The target is Suppressor of fused-like domain-containing protein.

Target sequence: MSFWDKVKKIMSSGAEESSPDKKDTEITAGGSTVYRYEDQSDDKDPKNLFPEVQCVYLDEIEEHLTKYIAEPDMVFHEIISELVHIDVHWIKPSANYPYHILVTSGMSDLAMHVPDEVENKESYERAELMVVLPADWKIGEEEFQDDNNYWPVYFLKRLARFPHEYKTWLGYGHTIPNGMEAEDIANTGFGCMLLLPPMLSFDEEFLELKTKDGNLINFYAMIPVYKEEMDYKLEEGTDALLDLFDEYGISELVDIDRPNVCKDR

Starting nanobody, numbered sequentially along the chain: EVQLVESGGGLVQPGRSLTLSCAASGFTGSIYSAGWYRQAPGKQRELVAAIAWKYAYYADSVKGRFTISRDNAKNSIYLQMNSLRPEDTALYYCAAASPDNPVDLYWGQGTQVTVSS

In silico complex, binder last:
Amino acid sequence: MSFWDKVKKIMSSGAEESSPDKKDTEITAGGSTVYRYEDQSDDKDPKNLFPEVQCVYLDEIEEHLTKYIAEPDMVFHEIISELVHIDVHWIKPSANYPYHILVTSGMSDLAMHVPDEVENKESYERAELMVVLPADWKIGEEEFQDDNNYWPVYFLKRLARFPHEYKTWLGYGHTIPNGMEAEDIANTGFGCMLLLPPMLSFDEEFLELKTKDGNLINFYAMIPVYKEEMDYKLEEGTDALLDLFDEYGISELVDIDRPNVCKDR
Amino acid sequence: EVQLVESGGGLVQPGRSLTLSCAASGFTGSIYSAGWYRQAPGKQRELVAAIAWKYAYYADSVKGRFTISRDNAKNSIYLQMNSLRPEDTALYYCAAASPDNPVDLYWGQGTQVTVSS
């Protein structure tokens, strides 16, 4: 069984590639829905800088992480938060997971705006994001003054706010380019984030947290990809891209030196 | 029942090498992830090296001198320790996880490494 085969099975049983009937959307040849957004500036209202609702599921998220991964070693707190209060929970390398794991809390404090056309839309209204970094990644307050080290945390926070800022949603299989031109991220050639079920060393039951108040929180792996890989996925579908990732031995662990599997396609 | 048995420890002079071995038995499949921890007298246990899938971790104090590896056919984990220093003196523990329960670690009894002239 390949690394991505479990992800393909999870995504085929969900509603991730549904074709919602939403304004300013289109369906690509690969079956992906493309959403287009205007620039938003209404979040400069002072009330948006101090969210009225925050830390709603913090304890339940920490319990979930402890049960399925490990107790977080540190938390990077925000001082000033826009729309939601995003914390980033850091799980340091261990014998179980010899890499860094960073997971958000606070994104799920608000429901995302899932289109009515999505089957079981209530199951997709709340999410948290995570990223997996190699053990030699430089993490810390001093190290994060360098954008070449900080960009994964920056994008976790940016994407955690994105659906609330633009009154939309994020789901498995979604790609979010870095600007309209999918510009290079920091010192890398990556230009886009792909959201998939987190599969590196995790129990499948980790993917969903059933909250005490009856909501469902989904966990998404944030995976940096090249513009050409995003274009290939939009044309040929997510499963086709994951087949290439299997061929080249690419996982959800960030590797800024990995090959662009779609460069000459 | 899962058991981890370490071997290869001993007394060695500074600058020399040792290879630690950890034989795993009772797993229903291949070892999912594994690592070596060490604990010196009066100090907390620290992760020295770990391996999962194709990824490895090394503590800064041993990077470039130690190499973790595994042999899935033998369900064995190895720690090659080169250029040993007195500061490497510790009780070394093997730890491993199965694919069925990757959150929990199984632990060996430990093997002593003493680096001294």

All structures and binding outcomes here are computed predictions, not measurements.

## Round 1: W53M

How does the W53M variant stack up against the starting nanobody, our first template?

It falls far behind in predicted binding. In the template, W53 of CDR2 rests against target F3 and S251. With flexible methionine in place of that broad ring, the binder cannot be placed reliably on the target, so there are no new contacts to explain the loss. The template stays.

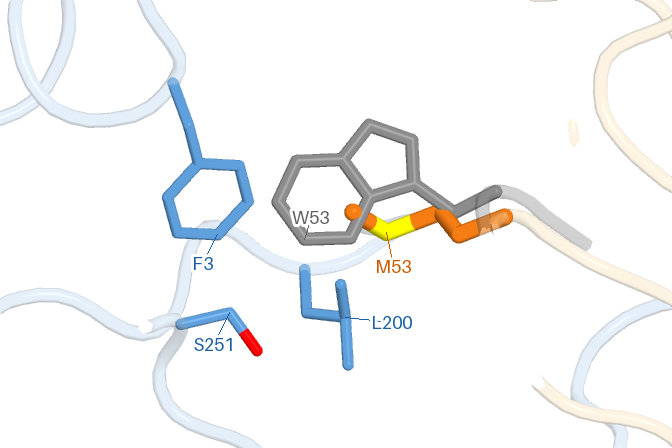
W53M near target F3, L200 and S251, with the old side chain gray, the new one orange and target residues blue. Throughout, dashed lines are the polar contacts of just the one model drawn; the text goes by what most predictions agree on, which may be fewer bonds.

## Round 2: V103K

Does V103K, in CDR3, improve the fit with the target?

Yes, predicted binding improves. Valine contacts target Y68 and hydrogen-bonds through its backbone to target N96. Lysine keeps both interactions and also reaches target K67 and I69, so its longer chain probably helps by covering more of that helix. This variant becomes the template.

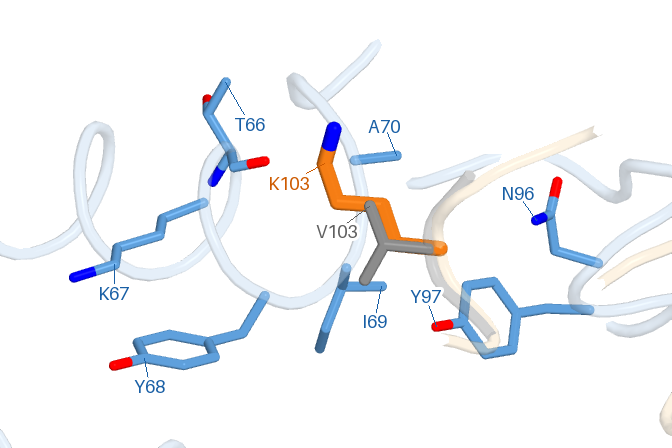
V103K beside target K67, Y68, I69 and N96.

## Round 3: K103I and L105H

Do K103I and L105H, both in CDR3, affect binding?

They seem to: predicted binding weakens sharply, and no dependable complex emerges. Branched isoleucine has less reach than the lysine lying along the target helix, while histidine brings a polar ring to where L105 meets target A95 and N96. Either could be responsible, and neither is kept.

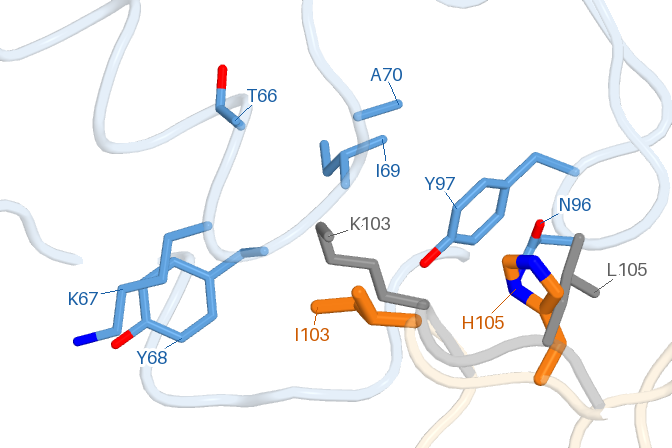
K103I and L105H laid onto the template's pose, near target K67, Y68, I69 and N96.

## Round 4: A34Y and L105Y

Do A34Y in CDR1 and L105Y in CDR3 raise affinity?

No, predicted affinity drops steeply. In the template, A34 only grazes target A95, and L105 sits against target A95 and N96. Two bulky tyrosines may crowd this loop or disturb the nanobody's fold, but the variant's placement is too uncertain to tell. The template stands.

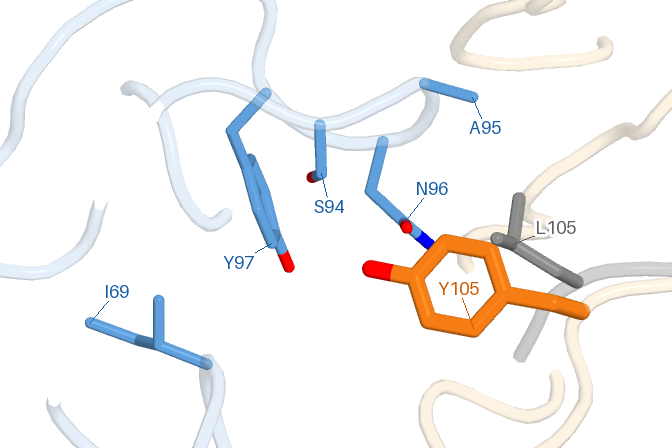
L105Y laid onto the template's pose, near target I69, A95 and N96.

## Round 5: W53L and L105A

Does binding survive W53L and L105A intact?

No, it is predicted to weaken greatly. The template's W53 now lies against target F3 and L200, and its L105 against target A95 and N96. Both replacements are nonpolar but smaller. Without a credible arrangement for the variant, their effects cannot be separated, and both are dropped.

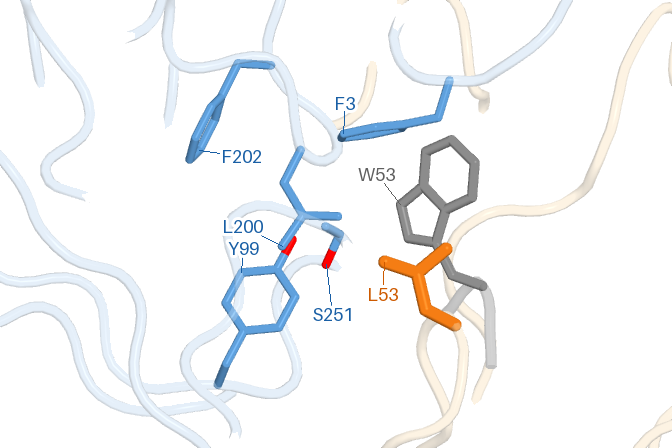
W53L near target F3, Y99, L200 and F202.

## Round 6: S33G and P102N

Is pairing S33G in CDR1 with P102N in CDR3 favorable or unfavorable?

It is predicted to be unfavorable. Binder S33 hydrogen-bonds to the backbone of target A95 and N96, whereas glycine, lacking the hydroxyl, merely brushes them. Binder N102 keeps proline's backbone bond to target N96, adds a bond to that residue's backbone, and contacts target Y97 and F202. Elsewhere, binder Y32 loses its hydrogen bond to the backbone of target L200. The losses apparently outweigh the gains, and the template is unchanged.

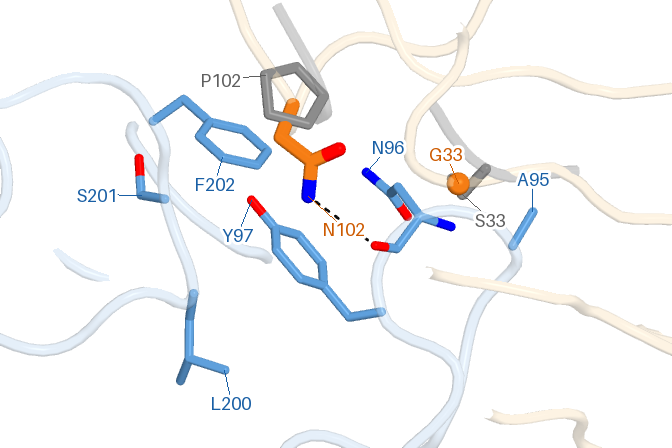
P102N and S33G near target A95, N96, Y97 and F202.

## Round 7: L105M

How does L105M compare with the template?

Its predicted binding is far poorer, with no well-defined position on the target. Because this change comes alone, it shows that position 105 is sensitive even to a similarly sized hydrophobic residue. Leucine's branched shape may suit target A95 and N96 better than a flexible, unbranched chain. L105 stays.

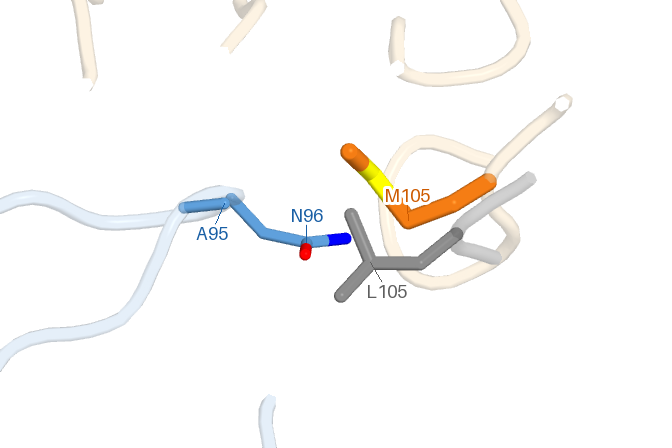
L105M beside target A95 and N96.

## Round 8: G35W and W53S

Do G35W and W53S make the surfaces more complementary?

No, modelled binding is much worse, and the complex is left uncertain. G35 in CDR1 lightly touches target A95, and there may be no room there for tryptophan. Serine at 53 also removes the ring that meets target F3 and L200. Neither effect is isolated, and neither change is carried forward.

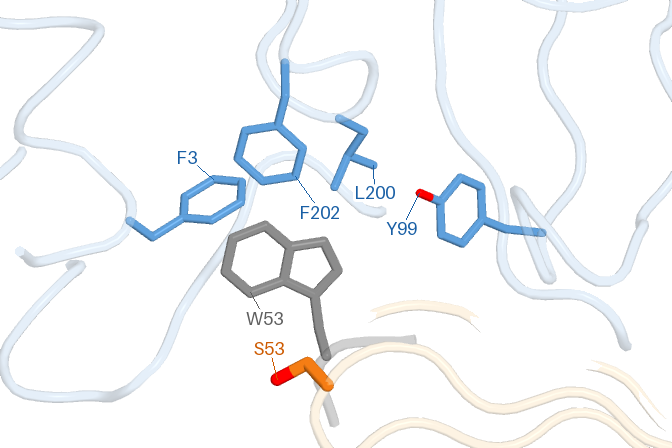
W53S laid onto the template's pose, near target F3, Y99, L200 and F202.

## Round 9: A97H and P102S

Do the CDR3 changes A97H and P102S make a difference to binding?

Apparently so: predicted binding is far weaker. Binder A97 just reaches target N96, to which binder P102 makes a backbone hydrogen bond. Histidine might crowd that spot, or losing proline might loosen CDR3, but the variant gives no trustworthy structure to check. The template stays.

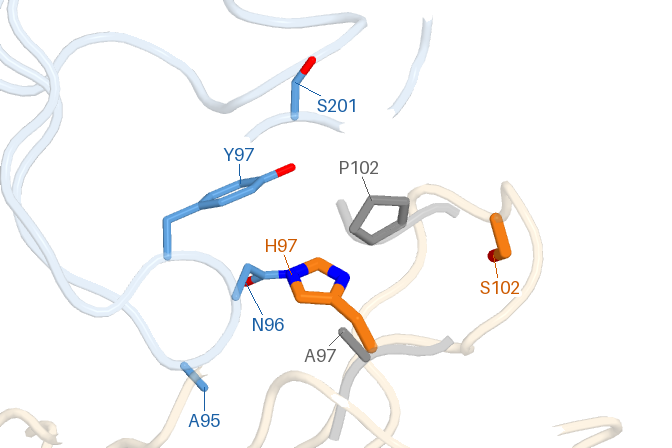
A97H and P102S laid onto the template's pose, near target A95, N96, Y97 and S201.

## Round 10: S30G and W53G

Does affinity improve with S30G and W53G?

No, predicted affinity holds about steady. Position 30 in CDR1 makes no lasting target contact as either residue. Glycine at 53 gives up the contacts with target F3 and L200 and forms no stable replacements. The tryptophan is thus dispensable, at least alongside S30G, and the contacts do not explain why methionine fares so much worse. With no clear gain, the template is retained.

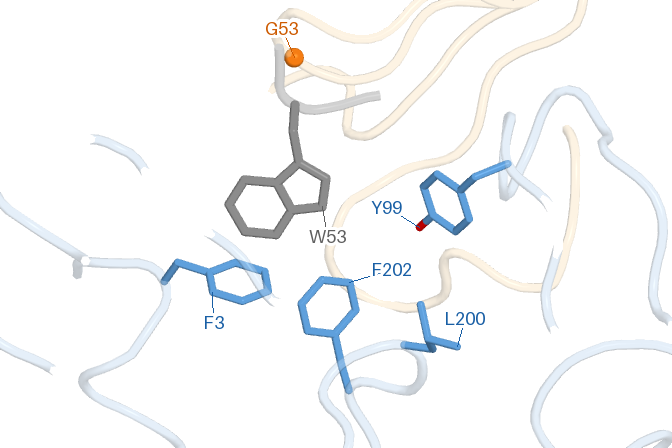
W53G near target F3, Y99, L200 and F202.

## Round 11: Y55E

Does binding come through Y55E, in CDR2, unharmed?

No, the prediction is a severe loss, with no settled binding geometry. Y55 hydrogen-bonds to target S251 and leans against target L253. Glutamate can accept hydrogen bonds, but it lacks the ring and brings a charge toward a nonpolar side chain, which is a plausible cause. Y55 is kept.

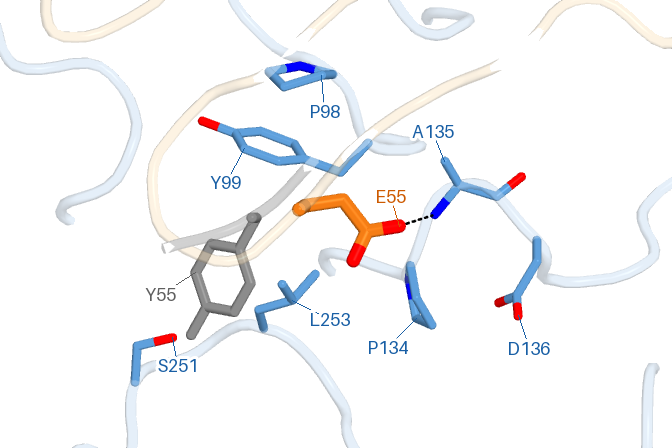
Y55E near target Y99, D136, S251 and L253.

## Round 12: A56T

Is A56T, also in CDR2, favorable or unfavorable for binding?

It is predicted to be favorable. Alanine has no consistent target contact, and threonine only skims target P98 and A135. Such light contact hardly explains the gain, though a β-branched residue might steady the strand carrying binder Y55 and Y57. A56T joins the template.

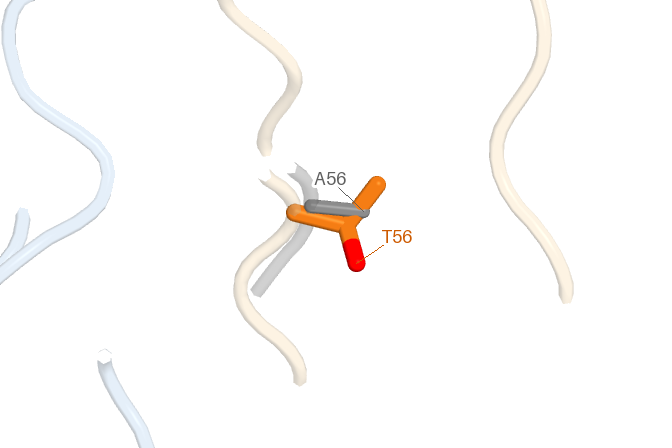
A56T, with no target residue close enough to be drawn.

## Round 13: Y32F and K103Q

Where does the variant with Y32F and K103Q stand against the template?

It comes out ahead in predicted binding. Y32 in CDR1 hydrogen-bonds to the backbone of target L200 and contacts target F202, whereas phenylalanine, without the hydroxyl, settles against target Y97. Glutamine at 103 gives up target K67 and I69, keeps the Y68 contact and the backbone bond to N96, and adds a backbone bond to Y97. Engaging target Y97 may be the benefit, though neither change can be credited alone. Both enter the template.

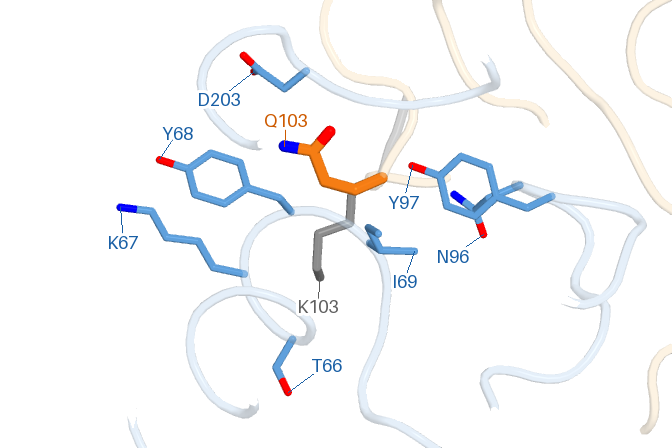
K103Q near target K67, Y68, I69, N96 and Y97.

## Round 14: Y55F and Q103W

Do Y55F and Q103W give a better match to the target?

No, computed binding worsens greatly, and the binder finds no convincing placement. Phenylalanine keeps the ring that meets target Y99, L200 and L253 but lacks the hydroxyl for bonding to target S251. Tryptophan may be too bulky where Q103 meets target Y68, N96 and Y97. Either could account for the loss, and both are discarded.

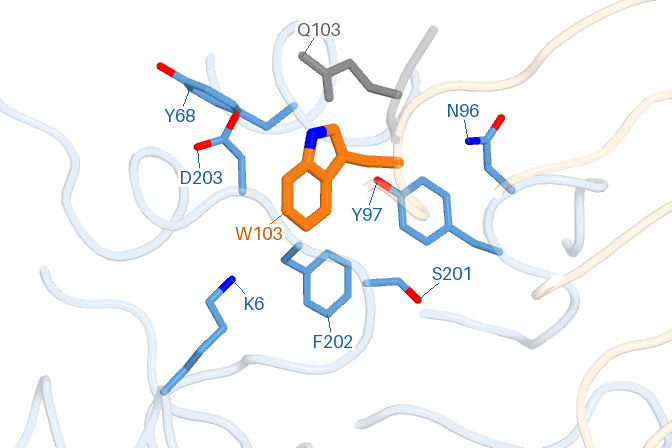
Q103W near target Y68, N96, Y97 and F202.

## What the target wants

The best design carries Y32F, A56T and V103Q relative to the start. Its predicted binding is far better than the starting nanobody's, and its interface is modelled with moderate confidence.

Best sequence: EVQLVESGGGLVQPGRSLTLSCAASGFTGSIFSAGWYRQAPGKQRELVAAIAWKYTYYADSVKGRFTISRDNAKNSIYLQMNSLRPEDTALYYCAAASPDNPQDLYWGQGTQVTVSS

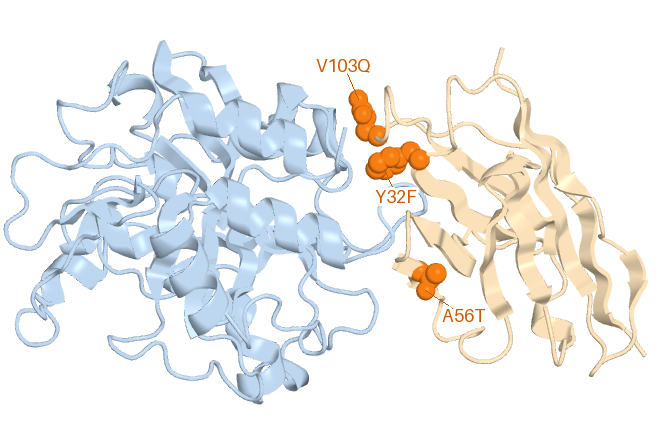
The whole final complex, with the target pale blue, the binder pale orange and side chains that differ from the start as orange spheres.

The predictions favor a binder that closely surrounds the target loop from P93 to Y99. Binder S33 and Y37 offer hydroxyls to the loop's backbone, while L47, A50, A52, Y57 and L105 supply nonpolar surface. The binder backbone at P102 and Q103 hydrogen-bonds to target N96. At 103, long, flexible lysine or glutamine does well, the latter together with F32 against target Y97.

In CDR2, the predictions favor threonine at 56 and tyrosine at 55, which offers both a ring for target Y99, L200 and L253 and a hydroxyl for target S251. Binder K54 adds a hydrogen bond to the backbone of target G249. Position 53 is less clear: tryptophan serves and glycine is tolerated alongside S30G, but methionine is costly.

The clearest things to avoid are replacing L105, even with methionine, and putting glutamate at 55. Paired changes also argue, less firmly, against bulky residues at binder positions 34, 35 and 97, and against giving up S33 or P102.